An arginine on one helix of the target, a PIG-L deacetylase family protein from Klebsiella pneumoniae, offered a positive charge beside a hydrophobic patch and a β-strand. A 65-residue minibinder was modelled against this site. All structures and effects on binding were computational predictions, not measurements.

Target sequence: MKKWLIISPHADDAELGCGGAMSRAVENDIEVHIAVVTIKGEWHVRNGIYVSSETRKKELTNAMLEAGATLHIINKINDNEDFDLCSSSKSRCVNAIDLLIENIKPDIIFIPVPSFHQEHKWVYECSIAATRTTKNADSPKSVIAYEYPPAGWGDSGS

Starting binder: MEIEVYREGNVVRIDVYPDDPNAPYTDEELDELIKTILEVEEKYKLKDIRFFIKFQGSLLIIREN

Folding the sequences together gives this model.
């Protein structure tokens, strides 16, 4: 059975961009893991509703369970905290990804393409660093950089 | 949906050209993409090769040393 690890900078990106694709990967006998780097509460402007960090975690957990994927969360941010990922410790994020690679031993790791979005570039850099160490001689056979498709990955809700 | 796969040195590119770039991908399109990823990974499972998946354009696979 092939094992995939997807590194997703944000919860919204994972739910909107990857849900359909992860479900199809599971149907193709792939053990799917997704690591969301940051989850925090957000205002949904179109609905005028604040969704708390805990609610976002619960929703994401349920979505990944429905898709048949295993969820990992690197940074869960409390609603009363200020958080700037790009000012935080890269070495801590690198170590978290390195542990996931060590424990899962994925055949493929998917990492976000570096873009104008500072957090995507930051996560890309951490992910690349985690894949380069010699203690990961059993590291992923392949590293795939991905970008999110404009219309989502087959989720009609996107 | 058209998927082009080609290799330039240590870079393997997977270029995805959907019929409608503004529509969600169908299950059949996603299955085709997933099977293509599996085939490409099987073919080029060398340690130094990375793959990129990009939509409506070129994917750049970052070379690993």
């Amino acid at each position: 059975m092939k094992k995939w690890l997807i590194i997703s900078p944000h919860a919204d990106d994972a739910e909107l961009g990857c849900g359909g694709a992860m479900s199809r990967a599971v149907e193709n006998d792939i053990e799917v893991h997704i690591a969301v780097v940051t989850i925090k509460g957000e205002w949904h402007v179109r609905n005028g509703i604040y969704v708390s960090s805990e609610t976002r975690k619960k929703e994401l957990t349920n979505a990944m369970l429905e898709a048949g994927a295993t969820l990992h969360i690197i940074n869960k941010i409390n609603d009363n905290e200020d958080f700037d990922l790009c000012s935080s410790s890269k070495s801590r994020c690198v170590n978290a990804i390195d542990l996931l690679i060590e424990n899962i031993k994925p055949d493929i790791i998917f990492i976000p393409v570096p873009s104008f979005h500072q957090e995507h570039k930051w996560v890309y850099e951490c992910s690349i660093a985690a894949t380069r160490t010699t203690k990961n001689a059993d590291s992923p056979k392949s590293v795939i950089a991905y970008e999110y498709p404009p219309a989502g990955w087959g989720d009609s809700g996107s | 949906m058209e998927i082009e796969v080609y290799r330039e040195g240590n870079v393997v590119r997977i270029d995805v050209y959907p019929d409608d770039p503004n529509a969600p991908y169908t299950d059949e399109e996603l299955d085709e993409l997933i099977k293509t990823i599996l085939e490409v990974e099987e073919k080029y499972k060398l340690k130094d090769i990375r793959f990129f998946i990009k939509f409506q354009g070129s994917l750049l696979i970052i070379r690993e040393n």

The binder's first helix lay against target Trp4, Arg24 and Phe110, while its third strand paired with the target strand from Val143 to Glu147. Each step mutated the reference, the best design up to that point.

## Step 1: Y25I, F51L, F52D

The variant's predicted affinity decreased. In a shifted pose, binder Leu51 still touched target Ile144 but lacked the backbone hydrogen bonds of Phe51, and Asp52 only grazed target Ala145. Binder loop residue 25 moved from target Pro149 to Trp153. Weaker strand pairing may have been responsible.

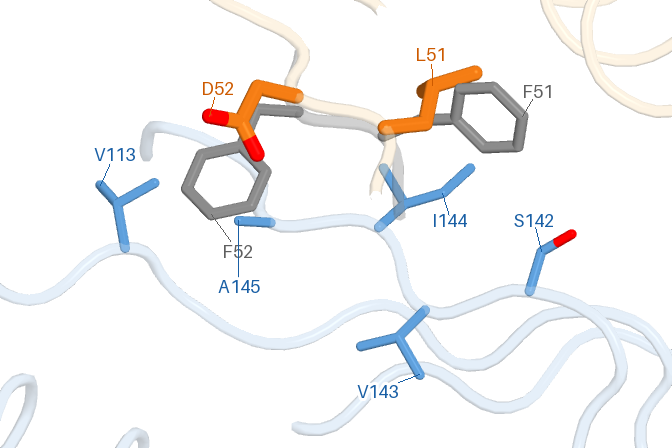
F51L and F52D near target Ser142 to Ala145, with old side chains gray, new ones orange and target residues blue. Throughout, dashed lines are the polar contacts of just the one model drawn; the text follows the consensus of the predictions, so the two can differ.

## Step 2: E64K

The variant was predicted to perform on par with the reference and was not retained. Neither charge at this binder loop position held a steady target contact, although the pose shifted and binder Phe52 left target Ala145.

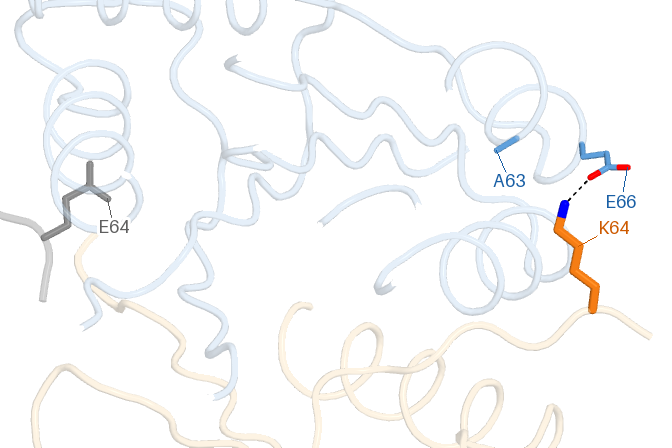
E64K near target Ala63 and Glu66, with the old binder overlaid on the new pose.

## Step 3: N22F, I53R, F55I

Built from the reference, this was a far weaker predicted binder and could not be placed reliably. Binder Ile53 had rested against target Ile144 within the paired strand, and Phe55 against Pro149, whereas loop residue Asn22 had been free. Arginine may have suited the nonpolar site poorly, but its effect was not isolated.

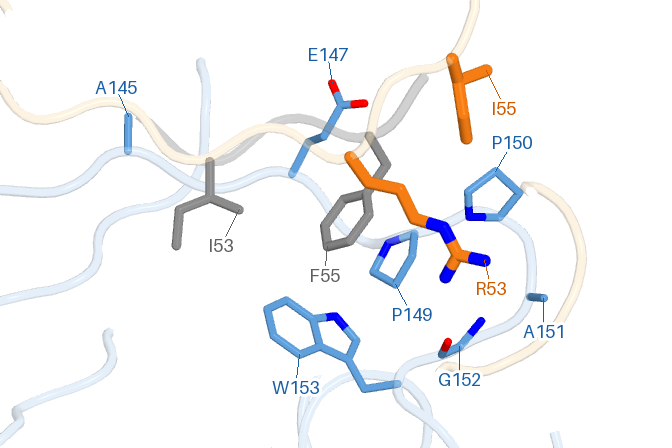
I53R and F55I near target Ala145, Glu147 and Pro149, with the variant overlaid on the earlier pose.

## Step 4: P24R, D27N, F51A

Predicted affinity was maintained, and the reference stayed unchanged. Binder Arg24 made no steady contact, while Asn27, like the aspartate before it, leaned on target Arg24. Binder Ala51 kept target Ile144 and the backbone bond to Ala145, and nearby Leu46 and Lys47 gained contacts. A ring at position 51 thus appeared dispensable.

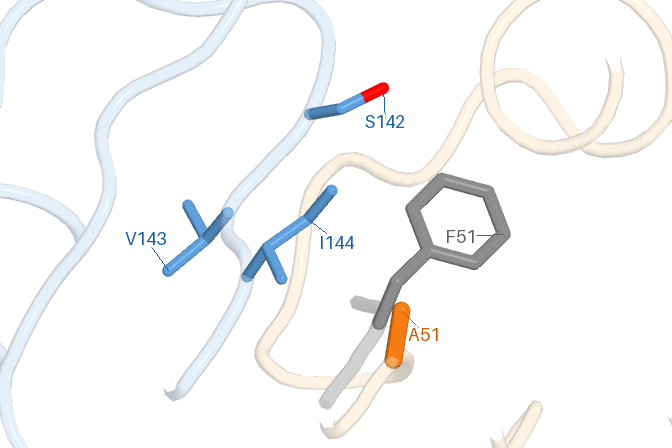
F51A beside target Ser142, Val143 and Ile144.

## Step 5: P24H, L30Q, D31S

The variant performed worse than the reference in the prediction, and its placement was uncertain. Binder Pro24 had been peripheral, but helix residue Leu30 had covered target Gly20, Ala21 and Arg24, and Asp31 had formed a salt bridge with Arg24 and a hydrogen bond with Asn28. Losing both hydrophobic cover and charge pairing plausibly loosened the helix.

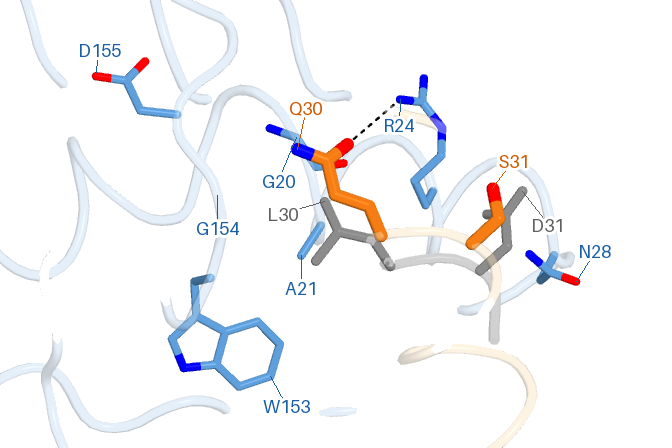
L30Q and D31S near target Gly20, Ala21, Arg24 and Asn28.

## Step 6: K35Q, F51W, F55V

This derivative of the reference was the weaker predicted binder. Binder Gln35 gained a hydrogen bond to target Asn28, but the strand rearranged. Binder Trp51 kept only its backbone bond to target Val143, Val55 moved from Pro149 to Ile144 and Ala145, and Ile53 lost its bond to Glu147. The bulky indole or the smaller valine may have disturbed the pairing.

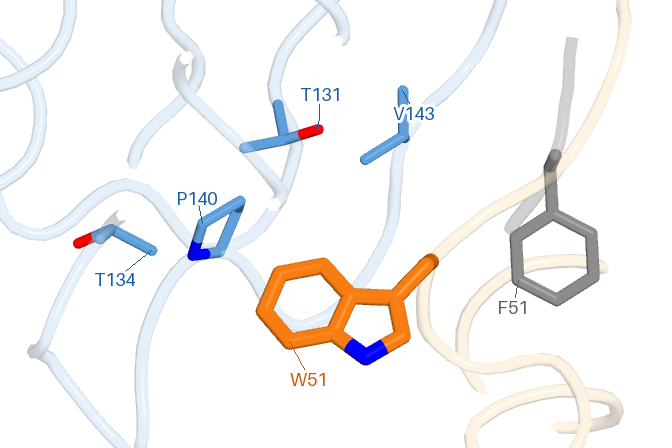
F51W near target Pro140 and Val143, with the old binder overlaid on the new pose.

## Step 7: D31W

Predicted affinity fell, and no dependable pose emerged. Tryptophan could not reproduce the salt bridge from binder Asp31 to target Arg24, and its bulk probably fitted poorly beside target Asn28.

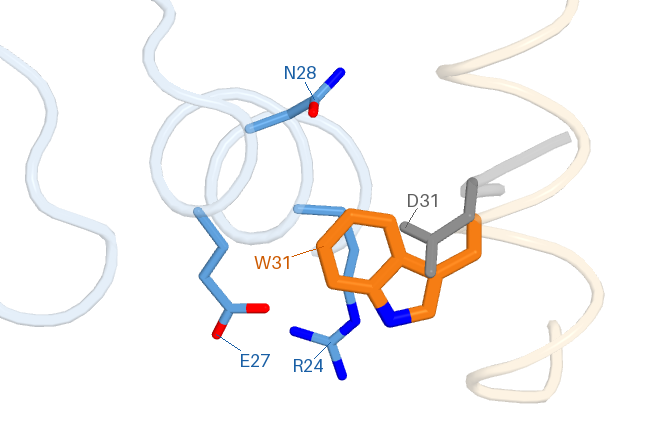
D31W near target Arg24, Glu27 and Asn28.

## Step 8: L30A

The variant was predicted to perform worse than the reference. Binder Ala30 still touched target Ala21 and Arg24 but no longer reached Gly20, and the pose shifted. Because glycine has no side chain, leucine's length was probably needed to fill the space above it.

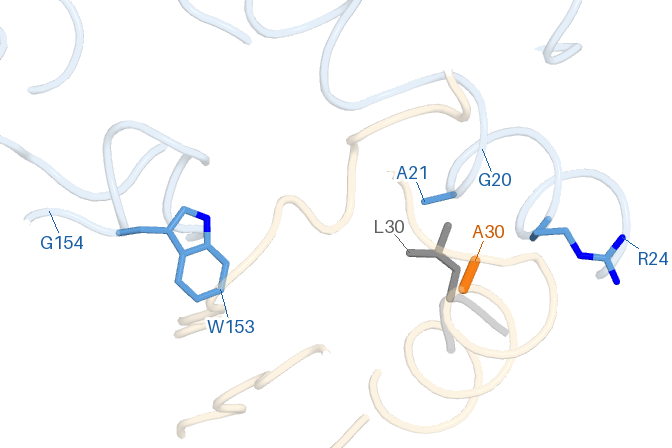
L30A facing target Gly20, Ala21 and Arg24.

## Step 9: L46S, F51K, F52Y

Built from the reference, this was the stronger predicted binder, and all three mutations were carried forward. Binder Lys51 hydrogen-bonded to target Ser142 while keeping Ile144 and the backbone bond to Ala145. Tyr52 extended its contacts beyond target Ala145 to Val113 and Glu147, hydrogen-bonding to the latter. Loop residue 46 remained free.

In the shifted pose, binder Phe55 gained a backbone bond to target Glu147 and Leu60 reached Glu15 and Leu16, while Glu41 lost its salt bridge to target Lys2. Side chains combining a nonpolar body with a polar tip may have suited this strand, although no mutation was tested alone.

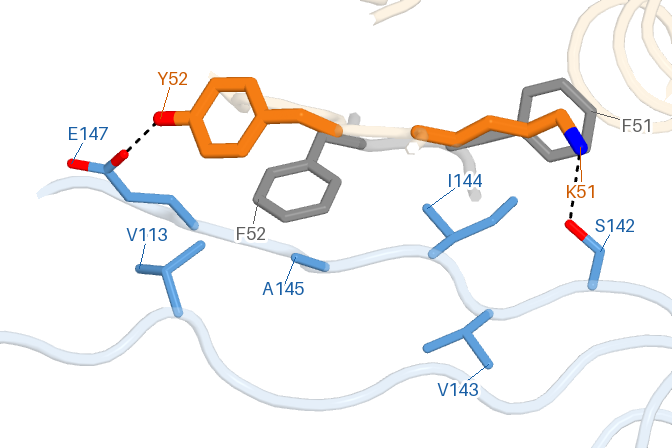
F51K and F52Y near target Val113, Ser142, Ile144, Ala145 and Glu147.

## Step 10: A23M, D31W, K51E

Predicted affinity decreased sharply, leaving no trustworthy pose. Binder loop residue Ala23 had made no steady contact. D31W, already unfavorable alone, removed the salt bridge to target Arg24, and K51E reversed the charge beside target Ser142 and Ile144. Their shares of the loss could not be separated.

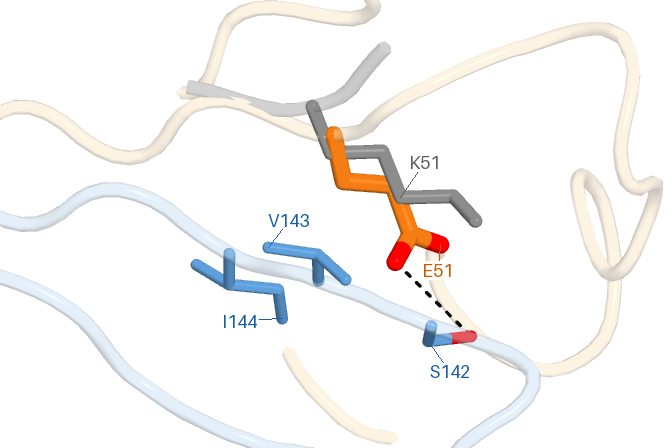
K51E beside target Ser142, Val143 and Ile144.

## Step 11: D31S

The variant was computed to perform worse than the reference. Binder Ser31 only brushed target Arg24. Binder Asp27 took over the salt bridge, but the pose shifted, and Leu60 and Ile62 lost target Leu16 and Gly19, respectively. Since small and large neutral replacements both fared worse, the carboxylate itself probably mattered.

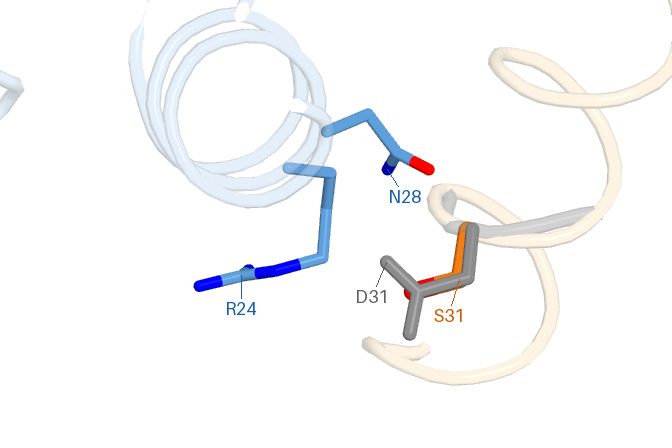
D31S near target Arg24 and Asn28.

## Step 12: N22Y, F55K, L60H

This derivative of the reference was expected to be the weaker binder. Binder Lys55 lost the contact with target Tyr148 and the backbone bond to Glu147, and His60 withdrew from Glu15, Leu16 and Ala21 as the pose moved. Residue 22 stayed free. More polar side chains probably served these formerly hydrophobic contacts poorly.

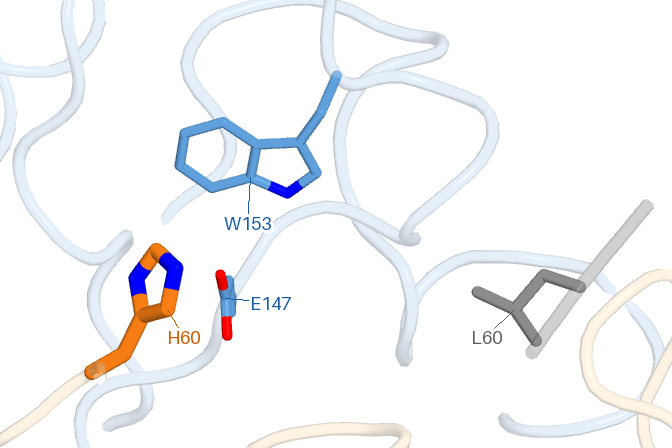
L60H near target Glu147 and Trp153, with the old binder overlaid on the new pose.

## Step 13: Q56H

Predicted affinity increased, and the variant became the reference. At this binder loop position, histidine skimmed target Pro149 just as glutamine had, while binder Ile62 lost target Gly19. The contacts did not explain the gain.

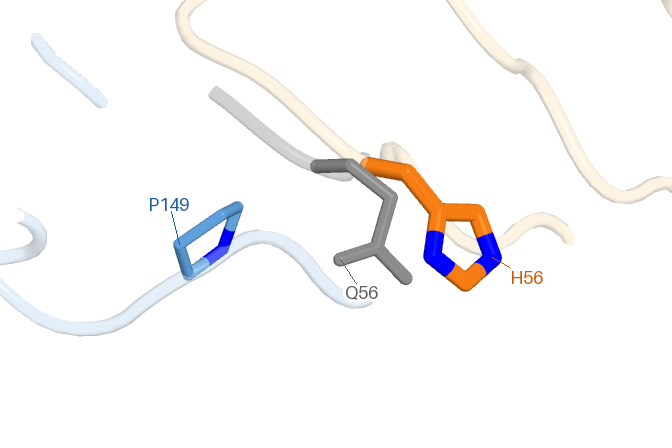
Q56H beside target Pro149.

## Step 14: I34L, R63M, N65E

The variant was predicted to perform worse than the reference. Binder Leu34 kept isoleucine's contacts with target Trp4, Arg24, Ala25 and Asn28, but neighboring Ile37 lost target Phe110. Binder Met63 gave up arginine's salt bridge to target Asp13, and terminal Glu65 merely grazed target Asn47. Either altered helix packing or the lost charge pair could have contributed.

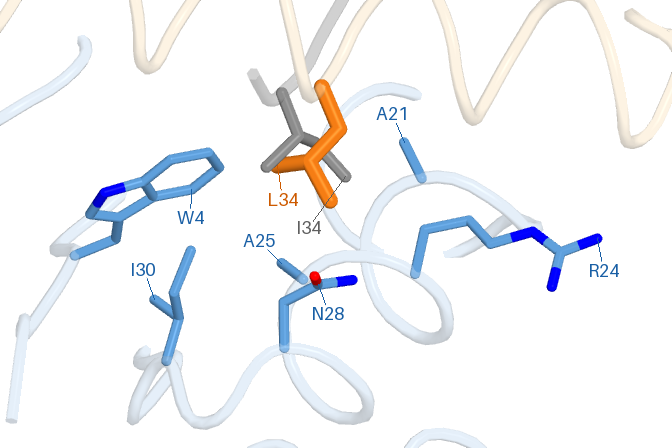
I34L near target Trp4, Arg24, Ala25 and Asn28.

## Step 15: V12I, F55E, L60I

Built from the reference, this was a much weaker predicted binder with no reliable placement. Binder Val12 had made no steady contact, and Leu60 had only brushed target Asp13 in this reference. F55E replaced the ring against target Tyr148 with a carboxylate near Glu147, so lost packing and repulsion were plausible causes.

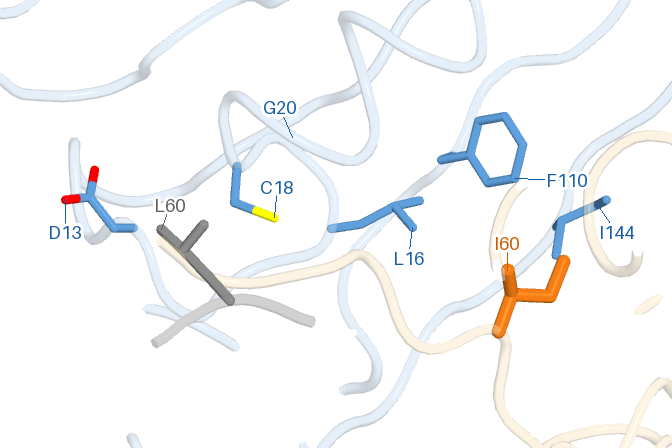
L60I near target Asp13, Leu16 and Gly20, with the variant overlaid on the earlier pose.

## Step 16: L33I, E41A, I61P

Predicted affinity increased, and all three mutations were retained. Binder Ala41 kept the helix contact with target Ile108, although the hydrogen bonds from residues 41 and 51 to target Ser142 disappeared. Binder Ile33 stayed off the interface, and loop residue Pro61 lightly touched target Gly19 and Gly20. Removing a charge beside an isoleucine or stiffening the loop may have helped, but the contacts gave no clear cause.

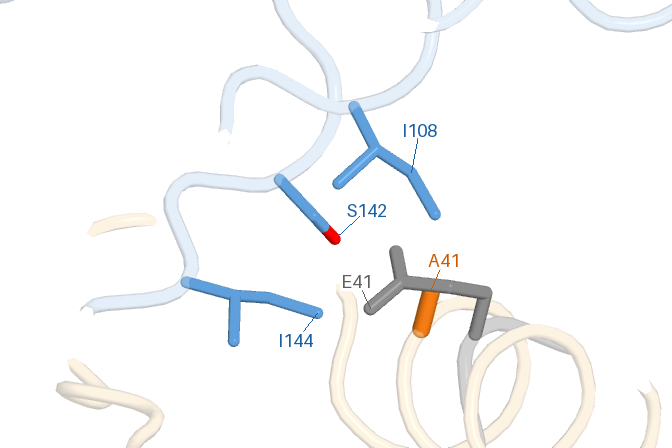
E41A near target Ile108, Ser142 and Ile144.

## Final design and site preferences

The step 16 variant was the best overall, with a confidently modelled interface and far better predicted binding than the start. It carried L33I, E41A, L46S, F51K, F52Y, Q56H and I61P.

Final binder: MEIEVYREGNVVRIDVYPDDPNAPYTDEELDEIIKTILEVAEKYKSKDIRKYIKFHGSLLPIREN

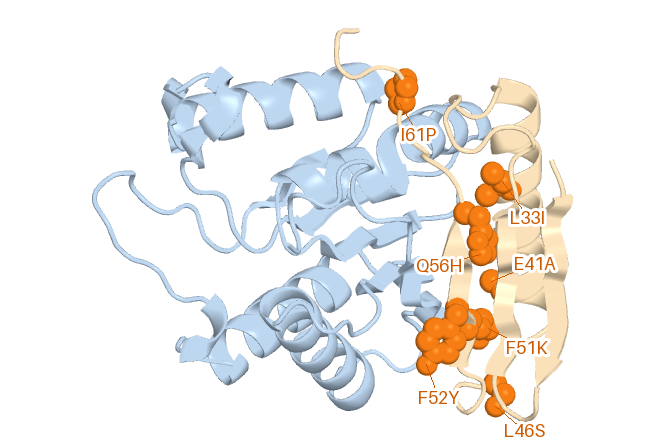
The final complex, with the target pale blue, the binder pale orange and side chains differing from the start as orange spheres.

On the binder helix, the predictions favored leucine at 30 over target Gly20 and Ala21, and aspartate at 31 against target Arg24. Single mutations argued against alanine at 30 and serine or tryptophan at 31. Binder Asp27 also paired with that arginine, while aliphatic Ile34, Ile37, Leu38 and Ala41 covered target Trp4, Ile108 and Phe110.

On the strand, the predictions favored continuous backbone pairing with target Ala145 and Glu147, using binder Lys51, Tyr52, a hydrophobic Ile53 and an aromatic Phe55, with Lys54 matching the charge of Glu147. Beyond it, the best design kept His56, set Leu60 against target Leu16 and paired Arg63 with target Asp12. Acidic residues at binder positions 51, 52 or 55, arginine at 53 and any replacement of Phe55 appeared only in weaker predicted binders, although always alongside other mutations.